# A nanobody against the Imm33 domain

The surface this nanobody covers is a patch of β-strands, bordered by loops and a short stretch of helix, on an immunity protein Imm33 domain-containing protein from Actinomycetes. It mixes aromatic and aliphatic side chains with amides and acids.

Target sequence: MEFIPNAGACLATLNVINRTGVVRWMVRVPSQMPADNGWQIMSHLDTTEYLNDLANWQIVDFNDLCAIEPALIGIWDMPVGSDLQIVRDDRIRIFDTPTGREIPVEAWYVPPDKRA

Starting nanobody: QVQLVESGGGMVQPGGSLRLSCAASGFIFILYSMSWVRRAPGKGPEWVSTITSFFGFTSYAESVEGRFTISRDNAKNTLYLQMNSLKPEDTALYYCAKGSPSDDPHDYDYWGQGTQVTVSS

Predicted starting complex, target first:
Amino acid sequence: MEFIPNAGACLATLNVINRTGVVRWMVRVPSQMPADNGWQIMSHLDTTEYLNDLANWQIVDFNDLCAIEPALIGIWDMPVGSDLQIVRDDRIRIFDTPTGREIPVEAWYVPPDKRA
Amino acid sequence: QVQLVESGGGMVQPGGSLRLSCAASGFIFILYSMSWVRRAPGKGPEWVSTITSFFGFTSYAESVEGRFTISRDNAKNTLYLQMNSLKPEDTALYYCAKGSPSDDPHDYDYWGQGTQVTVSS
């Protein structure tokens, strides 16, 4: 399913892709190739050692990850350098890791077909 | 706390080889590009080489291309620089630098202490 036009591909850990864990941590770095949107999507289960092993990562379609975790739609257009975390309590909240401040829902990306 | 510790420097004759290492800690190594930057006596910092996160694409300054090889071992949190066919103009303090998450390819947020390379007869 396509939530975001031309969203491209990203990197995600196997715990995210296989739904063993839930999405917790998202970092955007500069694109390294044309299809790469620069997002790196990690789960709450991912330890430092796990993350440092390339075998635990795959290139995936960003829209496929949005189907797994719809909150990822909201971060789509946040700039390179973003370091974000998802917290799930009474609702889904997205926080800027460096400052600890919540990203207000008004700043979340809204796909063109959802604005009308 | 981010730490970058360079080693492997020393004195070598022209045409010789050295291998520099940079031990990284305090961050998730695979997520970031890593660079070598050198500072010759009386000069400002000069970019030497970069290796990208994940895909490991490499790039080199023209002055070292073909002689130097950057590599990384993500499992060991270590960055390397193999330096061959060394010349006196390669004499410098060599720094390991962590790429910042910004768009600027030469924006480094952390640096090591440097390791001295001296090439002389």
């Amino acid at each position: 399913m396509e939530f975001i036009p031309n969203a491209g591909a990203c990197l995600a850990t196997l715990n995210v892709i296989n739904r063993t864990g839930v999405v917790r941590w998202m970092v955007r770095v500069p694109s390294q190739m044309p299809a790469d949107n620069g997002w790196q999507i990690m789960s709450h289960l991912d330890t430092t050692e796990y993350l440092n092993d390339l075998a635990n990562w795959q290139i995936v379609d960003f829209n496929d990850l949005c189907a797994i975790e719809p909150a990822l739609i909201g971060i789509w257009d946040m700039p390179v350098g973003s370091d974000l975390q998802i917290v799930r309590d009474d609702r889904i909240r997205i926080f800027d890791t460096p400052t600890g401040r919540e990203i207000p829902v008004e700043a979340w990306y809204v796909p063109p077909d959802k604005r009308a | 706390q981010v730490q970058l510790v360079e080693s492997g420097g020393g004195m070598v004759q022209p045409g010789g080889s050295l291998r520099l290492s940079c031990a990284a800690s305090g961050f998730i190594f695979i997520l970031y590009s890593m660079s070598w930057v050198r500072r010759a006596p009386g000069k400002g910092p000069e970019w030497v080489s970069t290796i990208t996160s994940f895909f490991g694409f490499t790039s080199y300054a023209e002055s070292v291309e073909g002689r130097f090889t950057i590599s990384r071992d993500n499992a060991k949190n270590t960055l390397y620089l193999q330096m061959n066919s060394l010349k006196p103009e390669d004499t410098a303090l060599y720094y390991c630098a962590k790429g910042s998450p910004s768009d600027d390819p030469h924006d480094y947020d952390y640096w090591g202490q440097g390791t001295q390379v001296t090439v002389s007869s």

All structures and outcomes here come from prediction; none is measured. The variants form a ranked series, each round making one or more swaps in the working design, the best variant up to that point. Residues are numbered sequentially along each chain, without an antibody numbering scheme.

## The three CDR loops

Round 1 makes the swaps F29H and L31E in CDR1 and F54W in CDR2, and the variant is inferior by the score. Neither it nor the starting nanobody can be placed reliably on the target, so no contacts explain the difference.

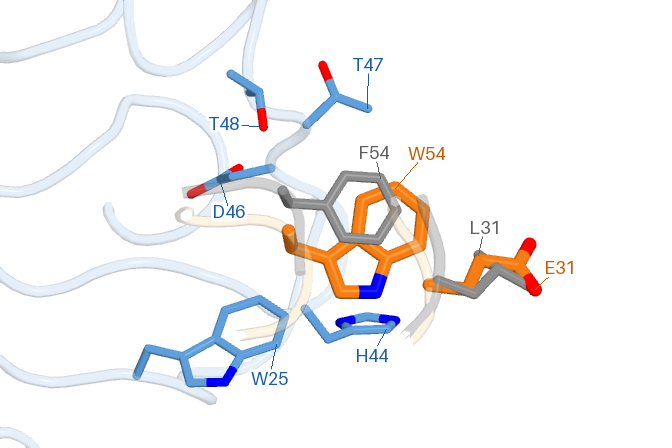
F54W and L31E near target W25, H44 and D46, with the old binder laid onto the new pose, old side chains in gray, new ones in orange and target residues in blue. Each close-up shows one of several predicted models, with close polar atoms joined by dashes; a bond that most other predictions lack is treated as absent in the text.

Round 2 pairs F54W with S102R in CDR3, which is predicted to be damaging. Both side chains grow and one gains a positive charge, but the binding mode remains uncertain. Although F54W appears in both rounds so far, neither tests it alone.

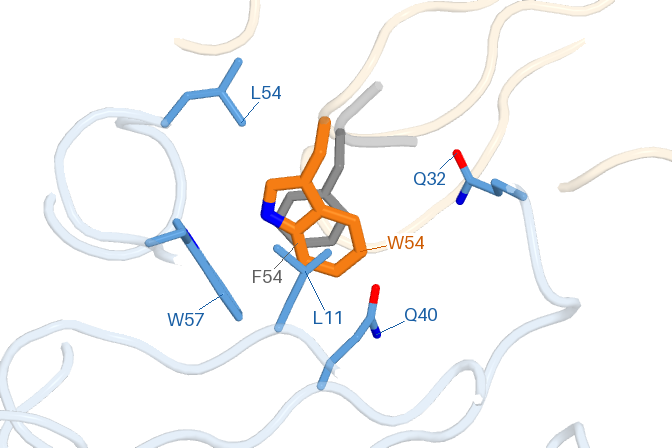
F54W among target L11, Q40, L54 and W57.

Round 3 combines F29L with P101H in CDR3, and the score is essentially unchanged. With the nanobody still lacking a settled position, this says little about either site. The starting sequence remains the working design.

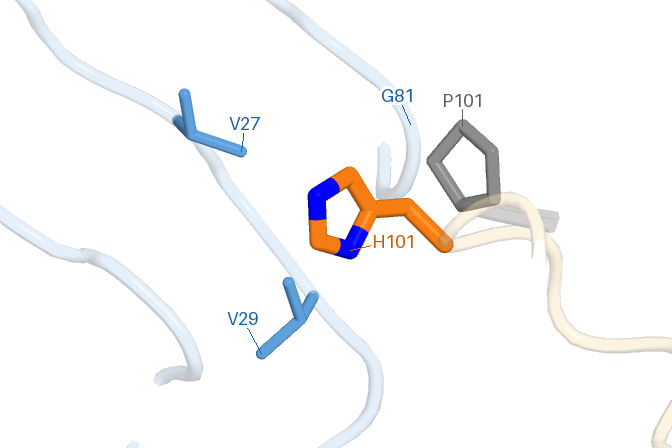
P101H beside target V27, V29 and G81.

Round 4 makes the single CDR3 swap G99H, which is predicted to be advantageous and is carried forward. The complex is now defined well enough to read, yet H99 itself touches nothing on the target consistently. Its effect may be indirect: glycine allows many backbone conformations, and replacing it could restrict the shape of the loop.

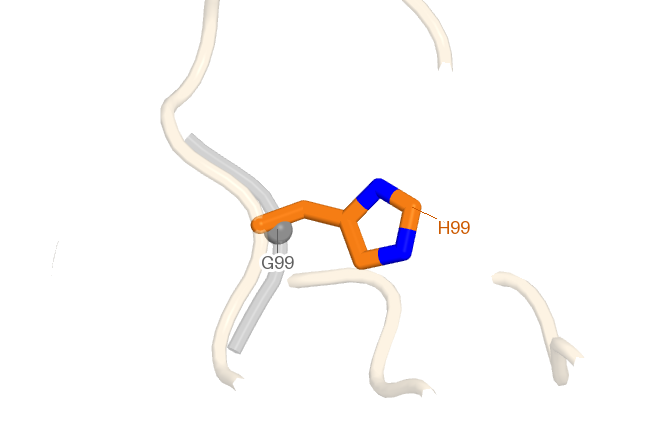
G99H, with no target residue near enough to draw.

Round 5 introduces Y32D in CDR1 and F55E in CDR2, and the modelled interaction gets weaker. In the working design, binder Y32 has no lasting partner on the target, while F55 rests against target Q32, M33 and I59. With both rings replaced by acids, the placement becomes uncertain again. A carboxylate would be poorly solvated beside methionine and isoleucine, though Y32D may also contribute.

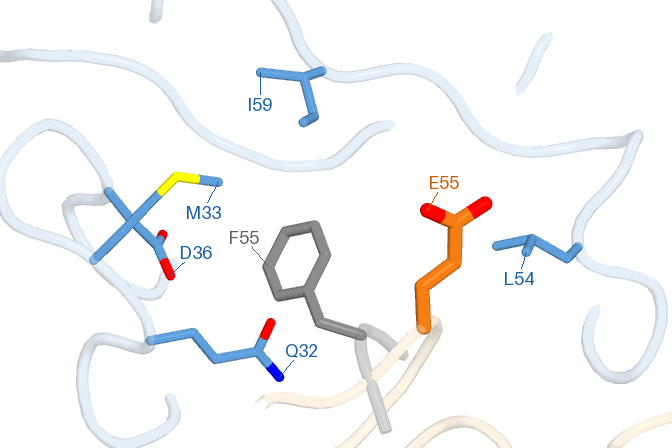
F55E near target Q32, M33, D36 and I59.

Round 6 brings together F54M, P101F and D103E, and the result is far superior by the score. All three enter the working design. Binder M54 keeps the neighbours that phenylalanine had, target L11, Q40, L54 and W57, and E103 lies against target V80 as the aspartate did.

The conspicuous change is at binder position 101. Proline reaches only target G81, whereas phenylalanine spreads across V27, V29, G81 and D83. Binder F55 also picks up target L11. Covering the valines with a flat, nonpolar ring is a plausible source of the gain, but this round cannot divide the credit.

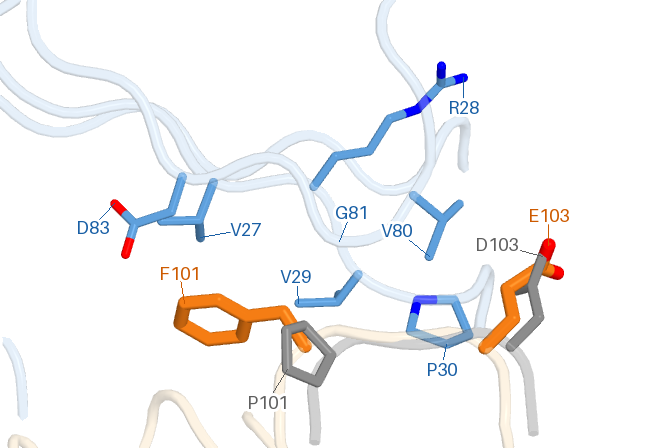
P101F and D103E with target V27, V29, V80, G81 and D83.

## CDR1 and CDR3 over the target's strands

Round 7 applies L31I, M54L and F101P, and the modelled interaction becomes much weaker. Binder I31 keeps leucine's contacts with target W25, M42 and W57 and adds a backbone hydrogen bond to Q40. Leucine at binder position 54 no longer reaches target L54. P101 forms a backbone hydrogen bond with target G81 but gives up V27, V29 and D83. The lost ring is a likely cause, and new contacts from binder I28, T52 and S53 do not rescue the variant.

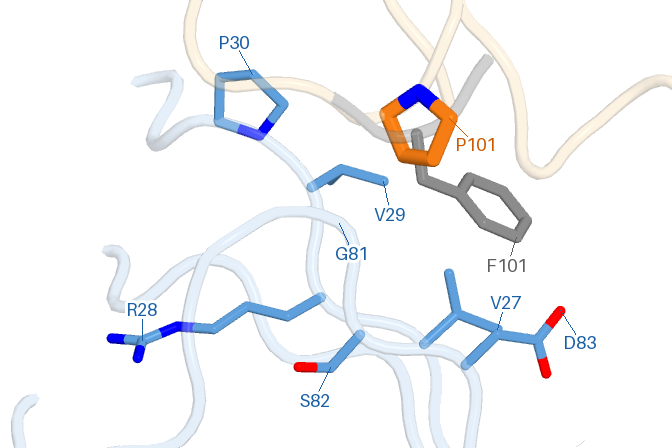
F101P against target V27, V29, G81 and D83.

Round 8 tests L31I alone, and it is inferior by the score. Here isoleucine holds target W25 and W57 but loses M42, while binder I28 gains target T48. Leucine and isoleucine are isomers, so shape seems to matter: branching closer to the backbone may fill the space beside the tryptophans less well.

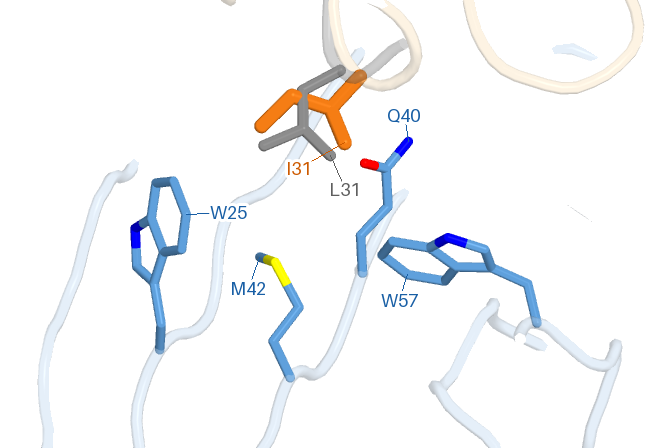
L31I with target W25, Q40, M42 and W57.

In round 9, S53R, F55W and F101L together are predicted to be severely damaging. Binder R53 trades serine's hydrogen bonds to target Q32 for bonds to Q40 and the P30 backbone. W55 keeps the partners of the smaller ring, while L101 retains target V27 and G81 but misses V29 and D83. Binder L31, M54 and F57 also lose contacts, so the disturbance spans all three loops and cannot be assigned to one swap.

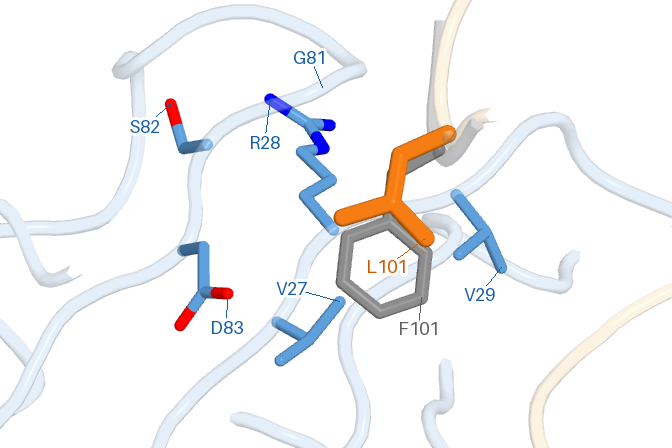
F101L near target V27, V29, G81 and D83.

Round 10 adds just a hydroxyl group, through F101Y, and the variant is far inferior by the score. Tyrosine covers the same target residues, V27, V29, G81 and D83. Elsewhere, binder L31 loses target M42, while binder I28 and N74 gain contacts along the helix. These shifts do not readily explain so large a drop. One possibility is that the hydroxyl is partly buried without a hydrogen-bond partner.

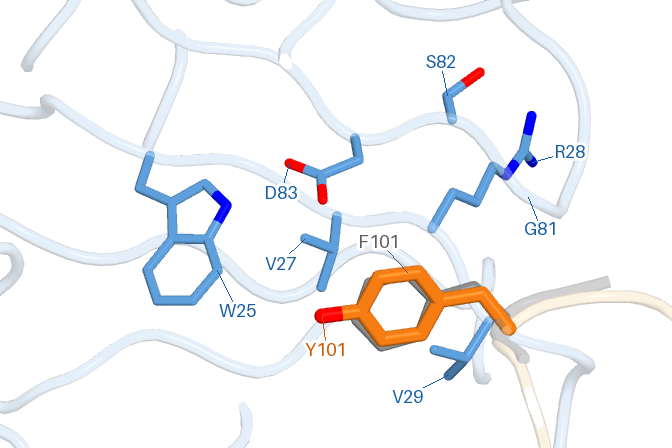
F101Y among target W25, V27, V29, G81 and D83.

Round 11 places two serines in CDR3, F101S and E103S, and the modelled interaction weakens sharply. S103 still meets target V80. S101, like proline, is confined to target G81, with a hydrogen bond between the backbones. That bond appears to be a poor substitute for a ring covering the valines, although the loss of charge at position 103 is not tested separately.

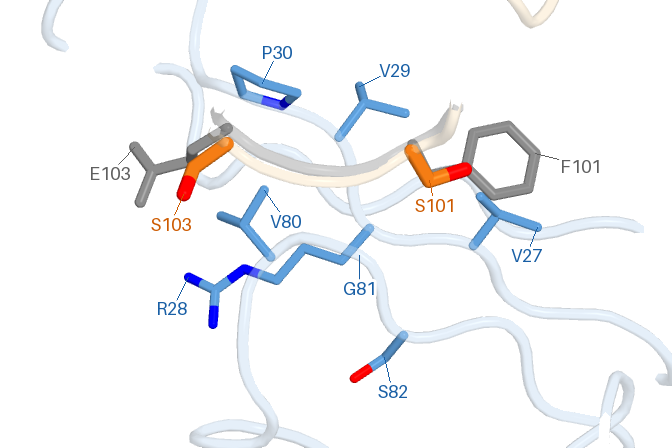
F101S and E103S with target V27, V29, V80 and G81.

Round 12 makes F29L, L31Q and F55L, a set predicted to be damaging. Binder position 29 only grazes target N52 with either side chain. Q31 keeps target W25 and hydrogen-bonds to Q40, but leaves M42 and W57. L55 sits on target Q32 and M33, out of reach of L11 and I59. Thinner hydrophobic packing at both sites probably outweighs the contacts that binder I28 gains on the helix.

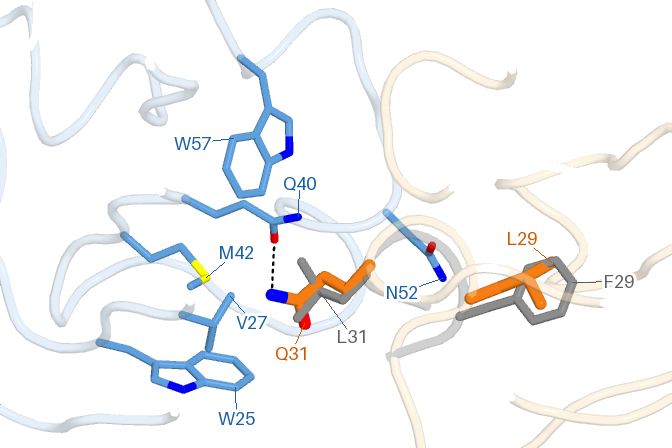
L31Q and F29L near target W25, Q40, M42, N52 and W57.

With L31F, round 13 gives a variant that is far inferior by the score. The ring keeps target W25, M42 and W57 and even reaches L51. However, binder M54 loses target Q40, and F101 loses target D83. The larger side chain may wedge the nanobody out of its fit, which shows why added contacts at one site must be weighed against the whole interface.

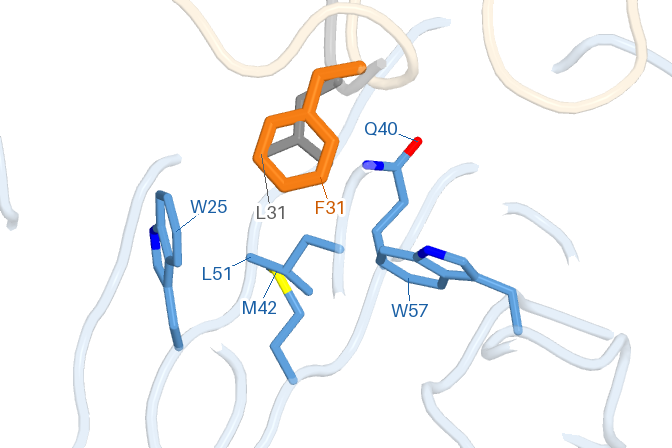
L31F among target W25, M42, L51 and W57.

## CDR2 and the rim of the site

Round 14 shortens an acidic CDR3 side chain with E103D, which is predicted to be tolerated, leaving the score about level. Glutamate lies against target V80, whereas aspartate only brushes P30 and V80. That packing therefore seems to contribute little. The working design keeps E103.

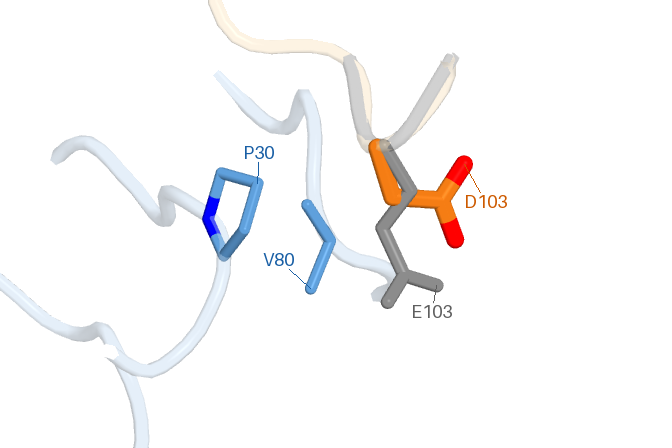
E103D beside target P30 and V80.

Round 15 isolates S53R, and the modelled interaction gets much weaker. Serine hydrogen-bonds to target Q32 through both backbone and side chain. Arginine instead lies along target V29, Q32 and Q40, bonding to Q40 and the P30 backbone, and binder F57 loses its hold on Q32. The long, charged side chain seems to disrupt a compact arrangement around this glutamine, despite touching more of the target.

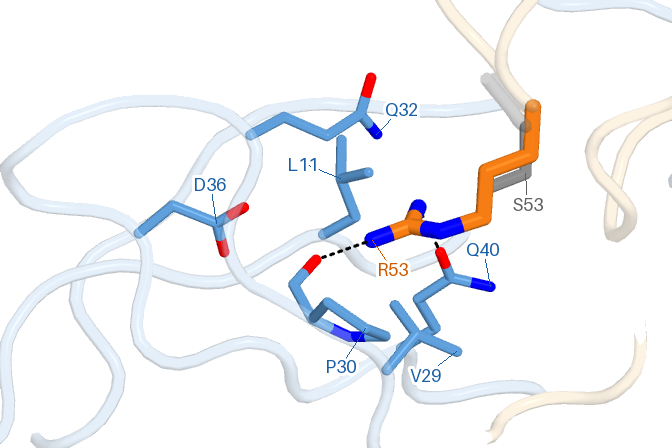
S53R with target V29, P30, Q32 and Q40.

The swap in round 16, F55V, is predicted to be damaging. Phenylalanine spans target L11, M33 and I59, while valine makes only glancing contact with target Q32 and L54. Both side chains are hydrophobic, so the likely shortfall is reach: valine is too short to cover this patch.

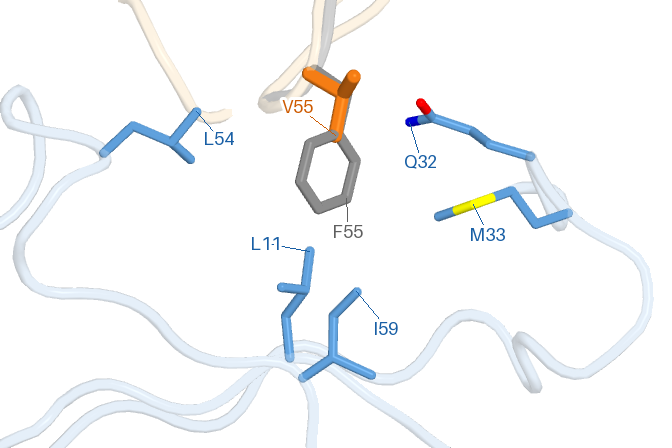
F55V near target L11, Q32, M33, L54 and I59.

Round 17 couples F29S with M54L, and the variant is superior by the score, becoming the working design. Binder F29 only skims target N52, and serine there has no regular contact at all. Leucine at binder position 54 retains target L11, Q40 and W57 while releasing target L54.

The surrounding contacts also shift. Binder S53 gains a hydrogen bond to target Q40, and binder I28 and N74 settle against target T48 and N52 respectively. Binder I30 and N77 lose hydrogen bonds to N52, and E103 leaves target V80. The gain may reflect this resettling, but neither swap is isolated. M54L also appears in round 7, so a swap from an inferior combination can still belong to a superior one.

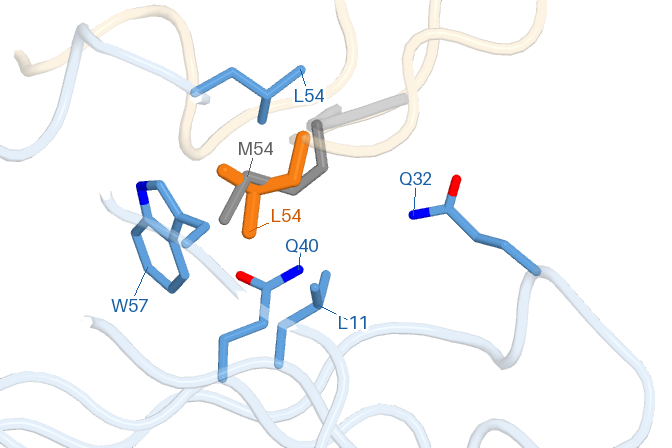
M54L among target L11, Q40, L54 and W57.

Round 18 introduces I30M, L31V and F55Y, and the modelled interaction weakens. Binder M30 keeps target N52 and L54 and adds a backbone hydrogen bond to N52. Y55 keeps phenylalanine's partners and extends to target D36. V31, however, holds only target W57, losing W25 and M42. That loss is the most visible cost, though the other swaps may share responsibility.

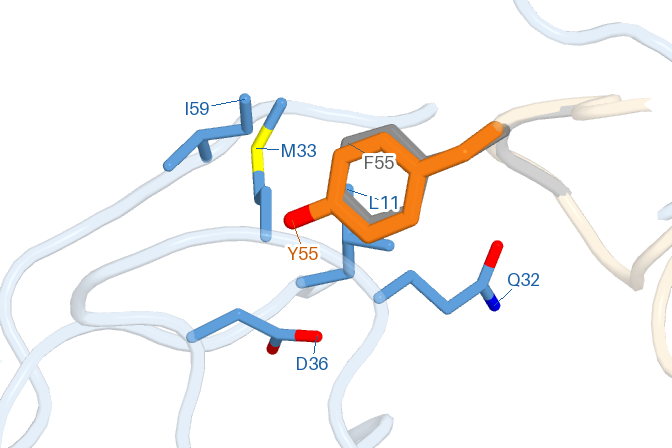
F55Y with target L11, Q32, M33, D36 and I59.

## The interface as a whole

The best design overall is the round 17 variant, which differs from the start by F29S, F54L, G99H, P101F and D103E. It is far superior to the start by the score, and its interface is predicted with confidence.

Final nanobody: QVQLVESGGGMVQPGGSLRLSCAASGFISILYSMSWVRRAPGKGPEWVSTITSLFGFTSYAESVEGRFTISRDNAKNTLYLQMNSLKPEDTALYYCAKHSFSEDPHDYDYWGQGTQVTVSS

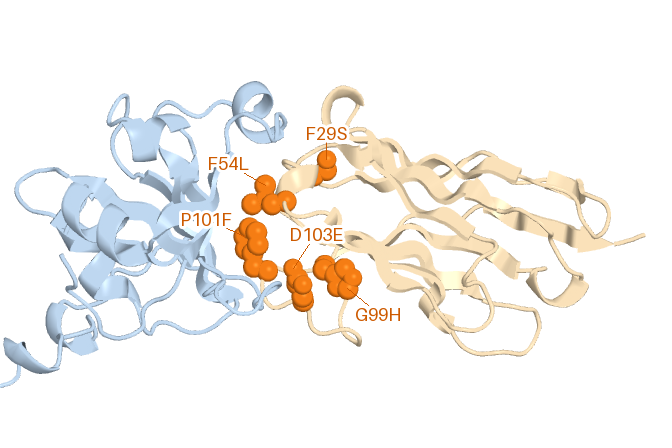
The whole final complex, with the target in pale blue, the binder in pale orange and side chains that differ from the start as orange spheres.

The predictions favor closely fitted hydrophobic side chains from all three loops. Binder position 101 prefers phenylalanine over target V27, V29, G81 and D83, where even tyrosine is very costly. Position 31 prefers leucine against target W25, M42 and W57, with both isoleucine and phenylalanine inferior as single swaps. Position 55 does best with phenylalanine reaching target L11, M33 and I59, and position 54 accepts leucine or methionine beside target L11, Q40 and W57.

Around these residues, the models favor a small serine at binder position 53, hydrogen-bonded to target Q32 and Q40, and histidine over glycine at 99. Position 29 needs no large side chain, and 103 takes either acid. The changes to avoid, on these predictions, are arginine at 53, a different size or branching at 31, a short side chain at 55, and any trade of the phenyl ring at 101 for something smaller or more polar.